# Nanobody variants against a DUF1476 protein

The target is a DUF1476 domain-containing protein from Alphaproteobacteria.

Target sequence: MSTFDDRESAYENKFVHDEELRFKATARRNKLLGIWASEKLGFSGEKVDEYAKAVVVSDFEEPGDEDVIRKVMADLNAANTNVSETELREKLVALMGEAIQQIESGSK

Starting nanobody, numbered sequentially along the chain: EVQLVESGGGLVQPGRSLTLSCAASGFTISGYVMGWYRQAPGKQRELVAAILGETIIYADSVKGRFTISRDNAKNSIYLQMNSLRPEDTALYYCAAISFRTFELYWGQGTQVTVSS

This is the structural model for those sequences.
Amino acid sequence: MSTFDDRESAYENKFVHDEELRFKATARRNKLLGIWASEKLGFSGEKVDEYAKAVVVSDFEEPGDEDVIRKVMADLNAANTNVSETELREKLVALMGEAIQQIESGSK
Amino acid sequence: EVQLVESGGGLVQPGRSLTLSCAASGFTISGYVMGWYRQAPGKQRELVAAILGETIIYADSVKGRFTISRDNAKNSIYLQMNSLRPEDTALYYCAAISFRTFELYWGQGTQVTVSS
């Protein structure tokens, strides 16, 4: 019985720590996505920074990536780009890998 | 040293209002995504509202009732909570994540209890 309480506490600490890492990685990924999409949208200078900020904030509403996908797809479609949702989803996966790699490198 | 200090929580009756404050020190909030999160007993932590630059987002459950705002001169954010419901009962946390470095900071939380 005493080991039950110790195990539960250890799991809670692990989940909190993992959640923070996931949060950081997702925010970094979304900034990278915003920069990438800015090129497709023809933005430069301060507009790239402002757009990337908007993409990062858009994903905070609920778990998962659908809010950010919806926003970025809507913007790309409104600008008449030829970017498909499939291409966007593939880019998201690649950028998540890059974001995680950047966090692991920065921990040194 | 970075600190986020929440205040303004309390016990209120349904339909009433509260304003939460979060004072930041050790950094300037303009470069951060600032937000409010809440955690009810037995539930996972969830976003309530977030602000960066001109962009504001709200959870669906609070749209139209809650308003996040920022005061750069006081280095603080606020959450105006109107038309409070028992379902809004939770520990409310202030959070900051750097847009440049993605450092993440949490406050200790302030309790909001909505009960008859």

All structures and binding outcomes here are computed predictions, not measurements.

## Variant 1

The mutations are A to N at position 59 in CDR2 and L to V at position 104 in CDR3. A59 grazes target E61, while L104 rests against target E20, F23 and K24. Put simply, the pair is predicted to make the binder stick less tightly, so the starting design remains the incumbent. No reliable pose emerges, and neither mutation can be singled out.

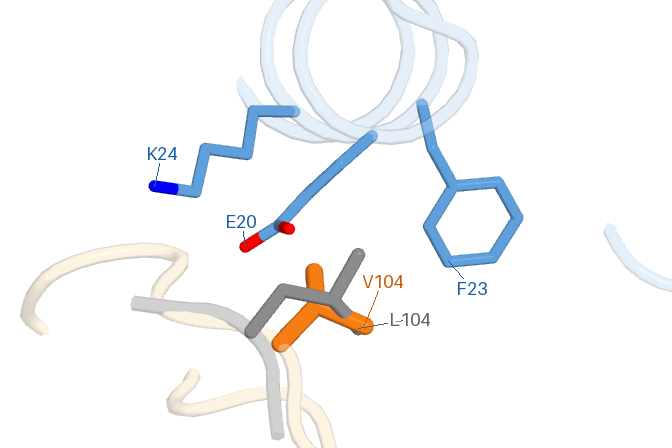
L to V at position 104, with the old side chain gray, the new one orange and target E20, F23 and K24 blue. In every panel, a dashed line is a polar contact in that particular model; the text counts only contacts that most of the models share.

## Variant 2

This variant evaluates I to M at position 97 in CDR3, where isoleucine touches target F60. It is predicted to bind more strongly than the incumbent and replaces it. M97 reaches target F23 and A27, while binder Y37 loses its contact with F23. The longer, unbranched side chain probably fits this nonpolar patch better.

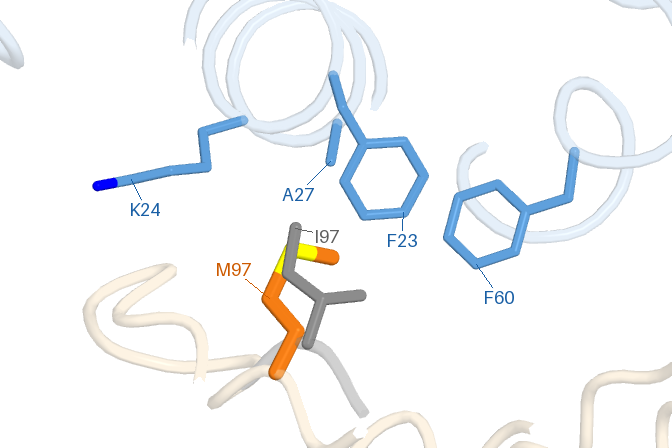
I to M at position 97, with target F23, K24, A27 and F60.

## Variant 3

The mutation is I to V at position 57 in CDR2, where isoleucine lies against target V57 and F60. Given this change, the binder is expected to bind better, and it is carried forward. The valine touches only target V57. The contacts alone do not explain the gain.

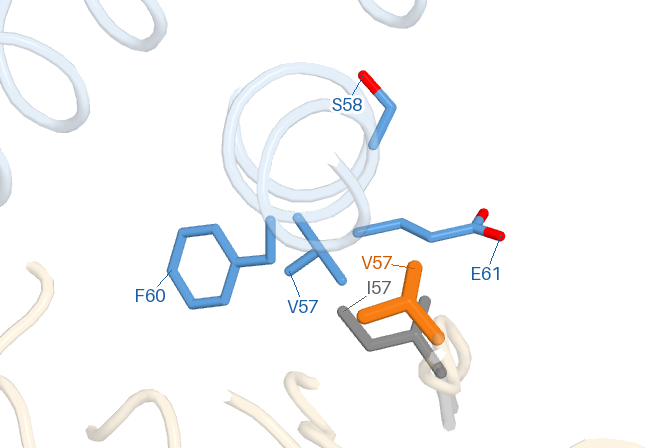
I to V at position 57, with target V57, S58, F60 and E61.

## Variant 4

Y to N at position 58 in CDR2 accompanies F to I at position 99 in CDR3. Y58 brushes target E61. F99 contacts target K31, A52, K53 and V56, with a backbone hydrogen bond to K31. In this variant, the binder's predicted hold is far weaker, and the incumbent stays. There is no dependable pose; losing the well-packed F99 ring is a plausible cause, but is not tested alone.

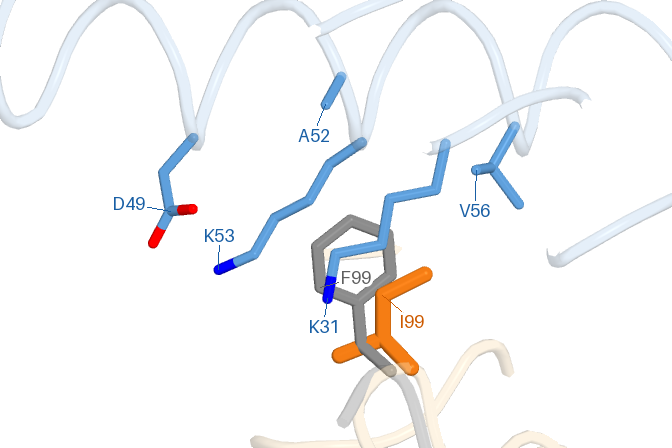
F to I at position 99, with target K31, D49, A52, K53 and V56.

## Variant 5

Consider L to D at position 104, where the incumbent's leucine covers target E20 and F23. It greatly worsens predicted binding and is dropped. The pose is uncertain, but a carboxylate probably sits poorly beside a glutamate and an aromatic ring.

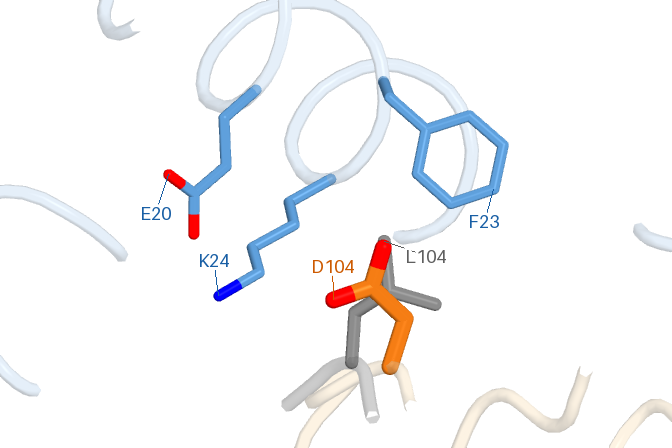
L to D at position 104, with target E20, F23 and K24.

## Variant 6

L to T at position 104 replaces the same leucine on target E20 and F23. Swapped into the incumbent, it impairs modelled binding and is not kept. T104 only skims target K24, suggesting that threonine is too short and polar to cover the patch.

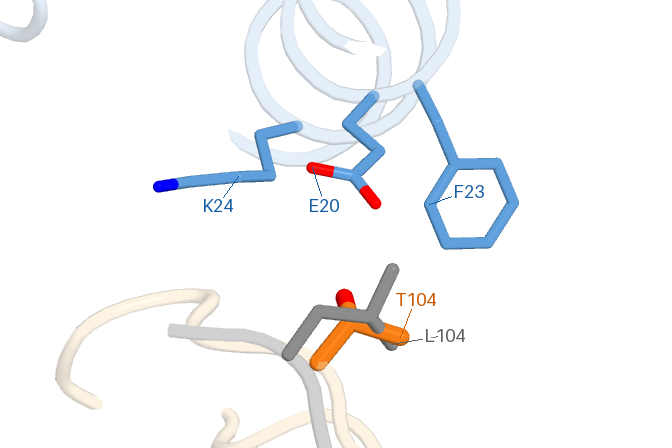
L to T at position 104, with target E20, F23 and K24.

## Variant 7

Y to R at position 58 replaces a tyrosine that scarcely reaches target E61. Put simply, the binder is predicted to stick less tightly, so tyrosine stays. R58 finds no lasting partner. Binder E103 loses a salt bridge to target K24, which binder L104 now touches, so the cost may be indirect.

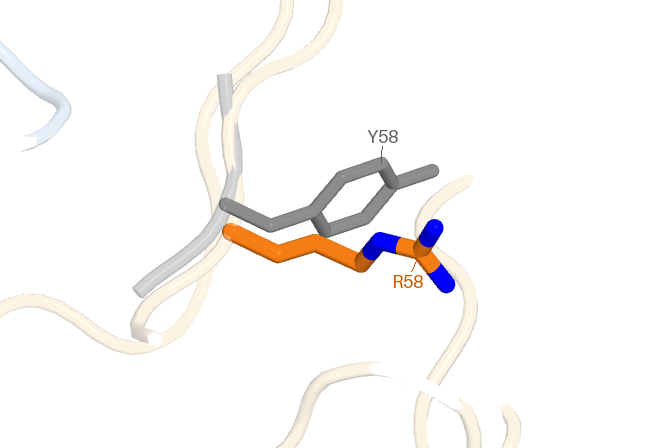
Y to R at position 58, with no target residue near enough to draw.

## Variant 8

This variant evaluates V to T at position 57 with M to F at position 97. The valine touches target V57, and the methionine target F23 and A27. Predicted binding is far weaker than the incumbent's, and both are discarded.

T57 shifts to target E61, while F97 keeps methionine's partners. Binder F99 and T101 lose their backbone hydrogen bonds to target K31 and R28, respectively. The rigid ring may displace CDR3, though the polar threonine could also contribute.

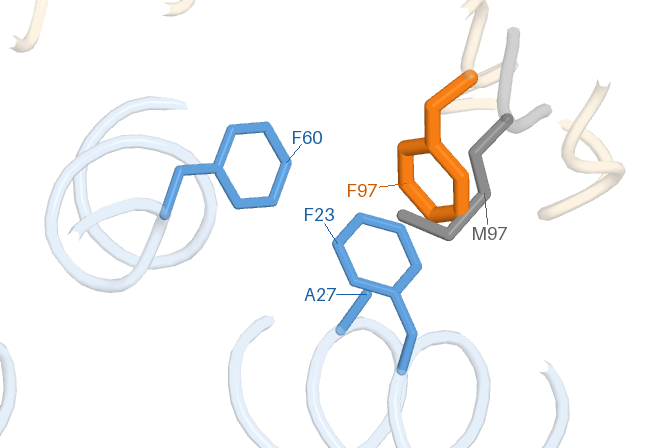
M to F at position 97, with target F23, A27 and F60.

## Variant 9

CDR2 receives E to G at position 54 and T to F at position 55. E54 has no stable target contact, and T55 touches target V57. Given both, the binder is expected to bind better, and it becomes the incumbent.

G54 makes no lasting contact either, while F55 spreads over target E50, K53, A54 and V57. Binder L47 now meets target E61, binder D60 forms a backbone hydrogen bond to it, and binder L104 reaches target K24. Broader packing, a more flexible loop or the removed charge could each help.

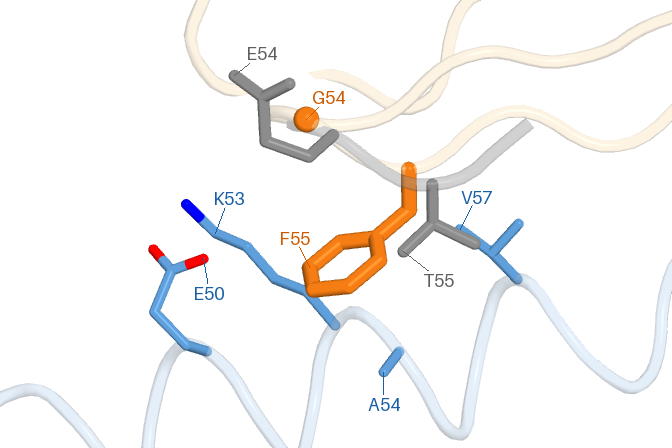
T to F at position 55 and E to G at position 54, with target E50, K53, A54 and V57.

## Variant 10

E to Y at position 103 changes a CDR3 residue in marginal contact with target K24. In this variant, the computed hold on the target is far weaker, so glutamate stays. Y103 has no steady partner, and binder L47 and D60 lose their contacts with target E61. Lost attraction to K24 may matter, but so light a contact hardly explains the size of the drop.

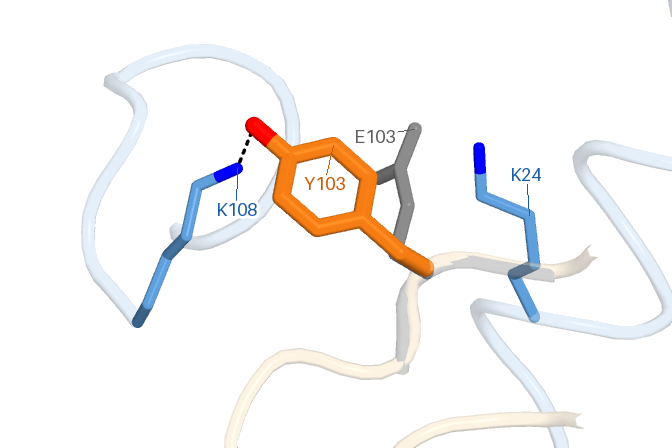
E to Y at position 103, with target K24 and K108.

## Variant 11

Consider V to K at position 57, where the binder's valine meets target V57. It leaves predicted binding about the same, and the incumbent stands. The lysine keeps that contact and adds a salt bridge to target D67. The cost of ordering and partly desolvating it may cancel the benefit.

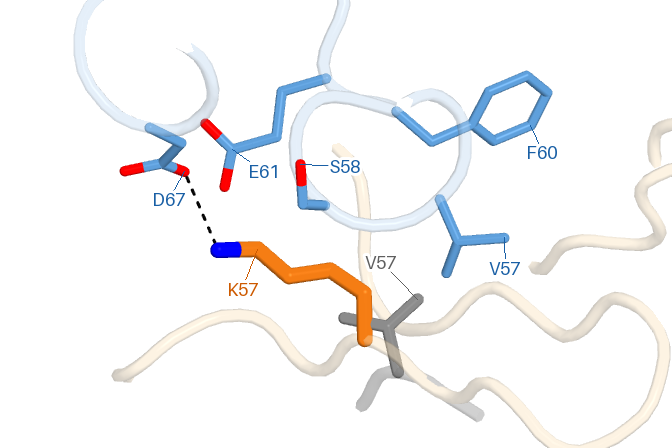
V to K at position 57, with target V57, S58, F60, E61 and D67.

## Variant 12

A to V at position 50 in CDR2 joins M to I at position 97. A50 touches target F60, and M97 currently contacts target F23, A27 and F60. Swapped into the incumbent, the pair impairs predicted binding and is set aside.

V50 still meets target F60, but I97 retains only target F23. Target E61 trades contact with binder L47 for binder V57. Isoleucine's shorter reach is a likely cause, consistent with variant 2, although V50 may contribute.

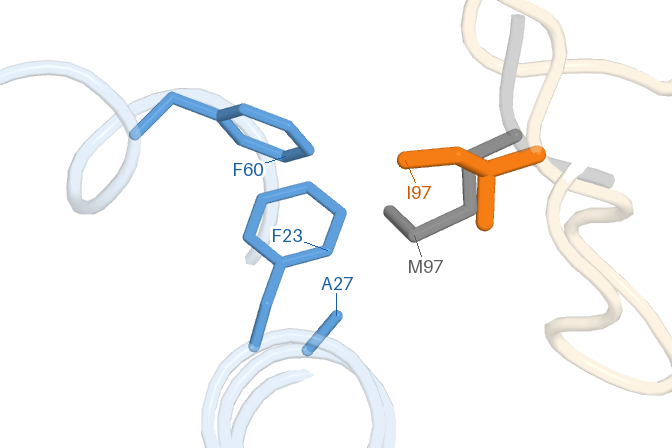
M to I at position 97, with target F23, A27 and F60.

## Variant 13

The mutations are F to N at position 55 and A to G at position 95 in CDR3. F55 covers target E50, K53, A54 and V57, while A95 has no persistent target contact. Put simply, the pair is predicted to make the binder stick more tightly, and both carry forward.

N55 touches only target A54 and V57, G95 has no steady partner, and binder M97 gains target K24. Removing a methyl group at 95 may let CDR3 settle, but the two effects are not separated.

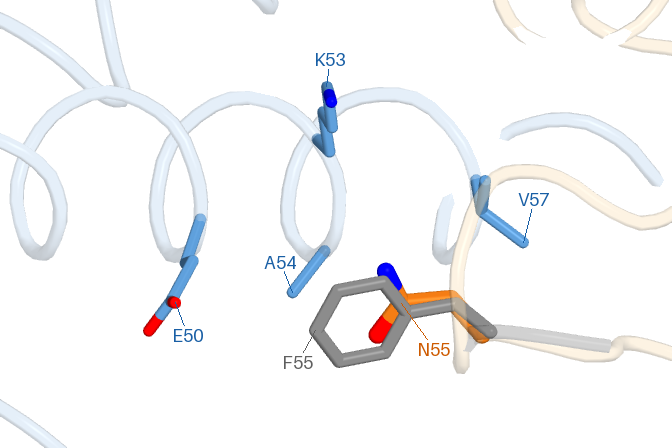
F to N at position 55, with target E50, K53, A54 and V57.

## Variant 14

This variant evaluates V to F at position 33 in CDR1 and L to Y at position 52 in CDR2. V33 sits against target F60, and L52 against target K53 and V57. It is modelled to bind far more weakly than the incumbent and is dropped.

F33 contacts target K53, V56, V57 and F60, while Y52 hydrogen-bonds to target K53 but leaves V57. Binder F99 trades target V56 for D49, and binder M97 loses target K24. The two larger rings may crowd CDR3 out of place.

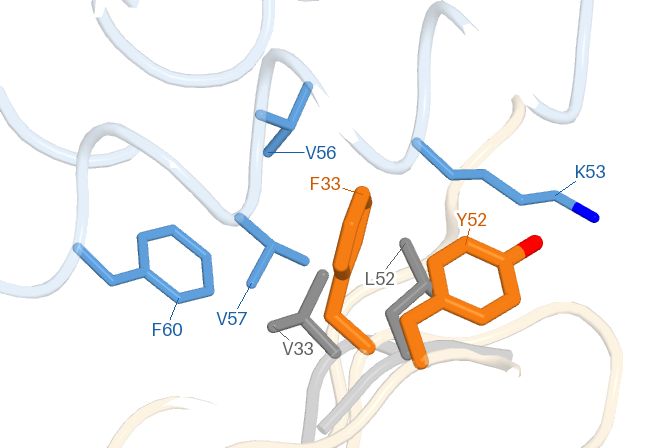
V to F at position 33 and L to Y at position 52, with target K53, V56, V57 and F60.

## Variant 15

N to F at position 55 comes with F to Q at position 102 in CDR3. N55 touches target A54 and V57, and F102 lies along target A27, R28 and K31. Given both, the binder is expected to bind much as before, so neither is adopted.

F55 regains target E50 and K53. Q102 contacts target K24, A27 and R28, hydrogen-bonding to R28. Binder R100 gains a backbone hydrogen bond to target K31, while binder D60 loses its bond to target E61. The mutations may be individually neutral or may offset each other.

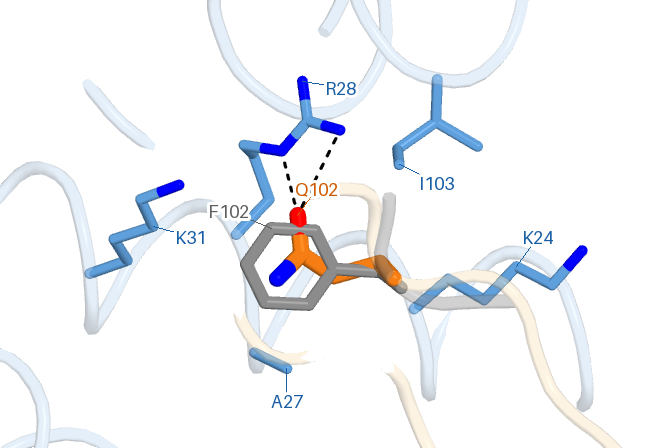
F to Q at position 102, with target K24, A27, R28, K31 and I103.

## Variant 16

F to I at position 99 is paired with E to D at position 103. F99 nestles among target K31, A52, K53 and V56, and E103 grazes target K24. In this variant, the predicted hold is weaker, and the incumbent remains.

I99 keeps the backbone hydrogen bond to target K31 but packs only against V56, while D103 still grazes target K24. Lost aromatic packing is the likelier cause, though the shorter acid cannot be excluded.

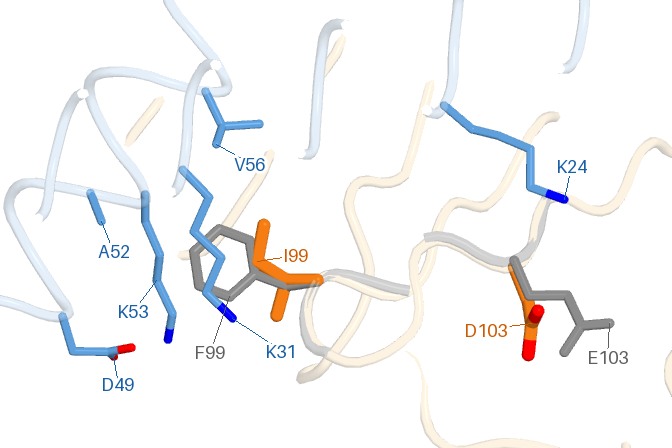
F to I at position 99 and E to D at position 103, with target K24, K31, D49, A52, K53 and V56.

## Variant 17

Consider F to E at position 102, whose ring rests on target A27, R28 and K31. It leaves predicted binding roughly unchanged and is not kept. E102 lies against target K24 and R28 and forms salt bridges with R28 and K31. Binder R100 gains a backbone hydrogen bond to target K31 as binder T101 loses one to R28. Charge pairing apparently compensates for the lost ring.

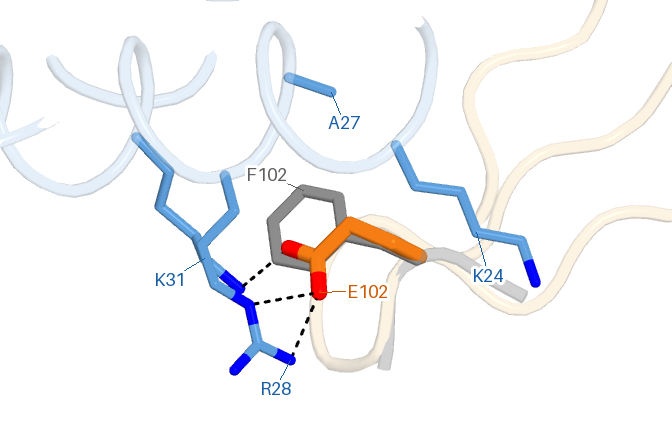
F to E at position 102, with target K24, A27, R28 and K31.

## The best design and what the target favors

Variant 13 is the best overall, with far better predicted binding than the start. It carries E to G at position 54, T to N at position 55, I to V at position 57, A to G at position 95 and I to M at position 97.

Final sequence: EVQLVESGGGLVQPGRSLTLSCAASGFTISGYVMGWYRQAPGKQRELVAAILGGNIVYADSVKGRFTISRDNAKNSIYLQMNSLRPEDTALYYCGAMSFRTFELYWGQGTQVTVSS

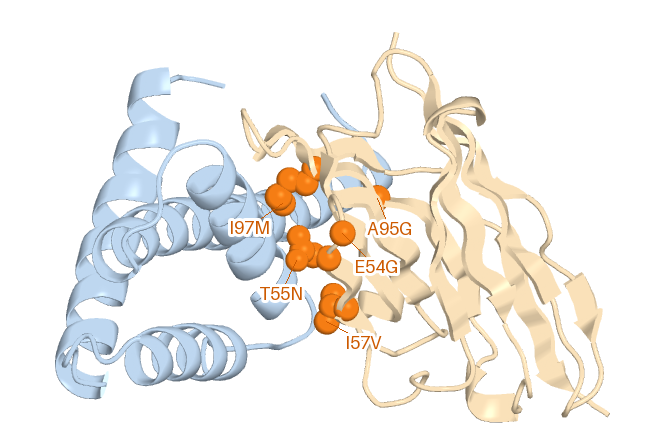
The final complex, with the target pale blue, the binder pale orange and side chains that differ from the start as orange spheres.

The predictions favor a CDR3 that lays nonpolar side chains on the target's helices: flexible methionine at 97 against target F23, K24 and A27, leucine at 104 against target E20 and F23, and probably phenylalanine at 99 between target K31 and V56. Backbone hydrogen bonds to target R28 and K31 accompany this packing. Position 102 faces those basic residues and accepts either phenylalanine or glutamate.

Binder V33, L47 and L52 cover the patch around target V57 and F60. Nearby, binder position 57 favors valine over isoleucine and tolerates lysine, while 55 need not be large, at least alongside G95.

The predictions argue against short polar residues at 104, paired aromatics at 33 and 52, and phenylalanine at 97 combined with threonine at 57. They also favor keeping binder Y58 and E103, despite how little either touches the target.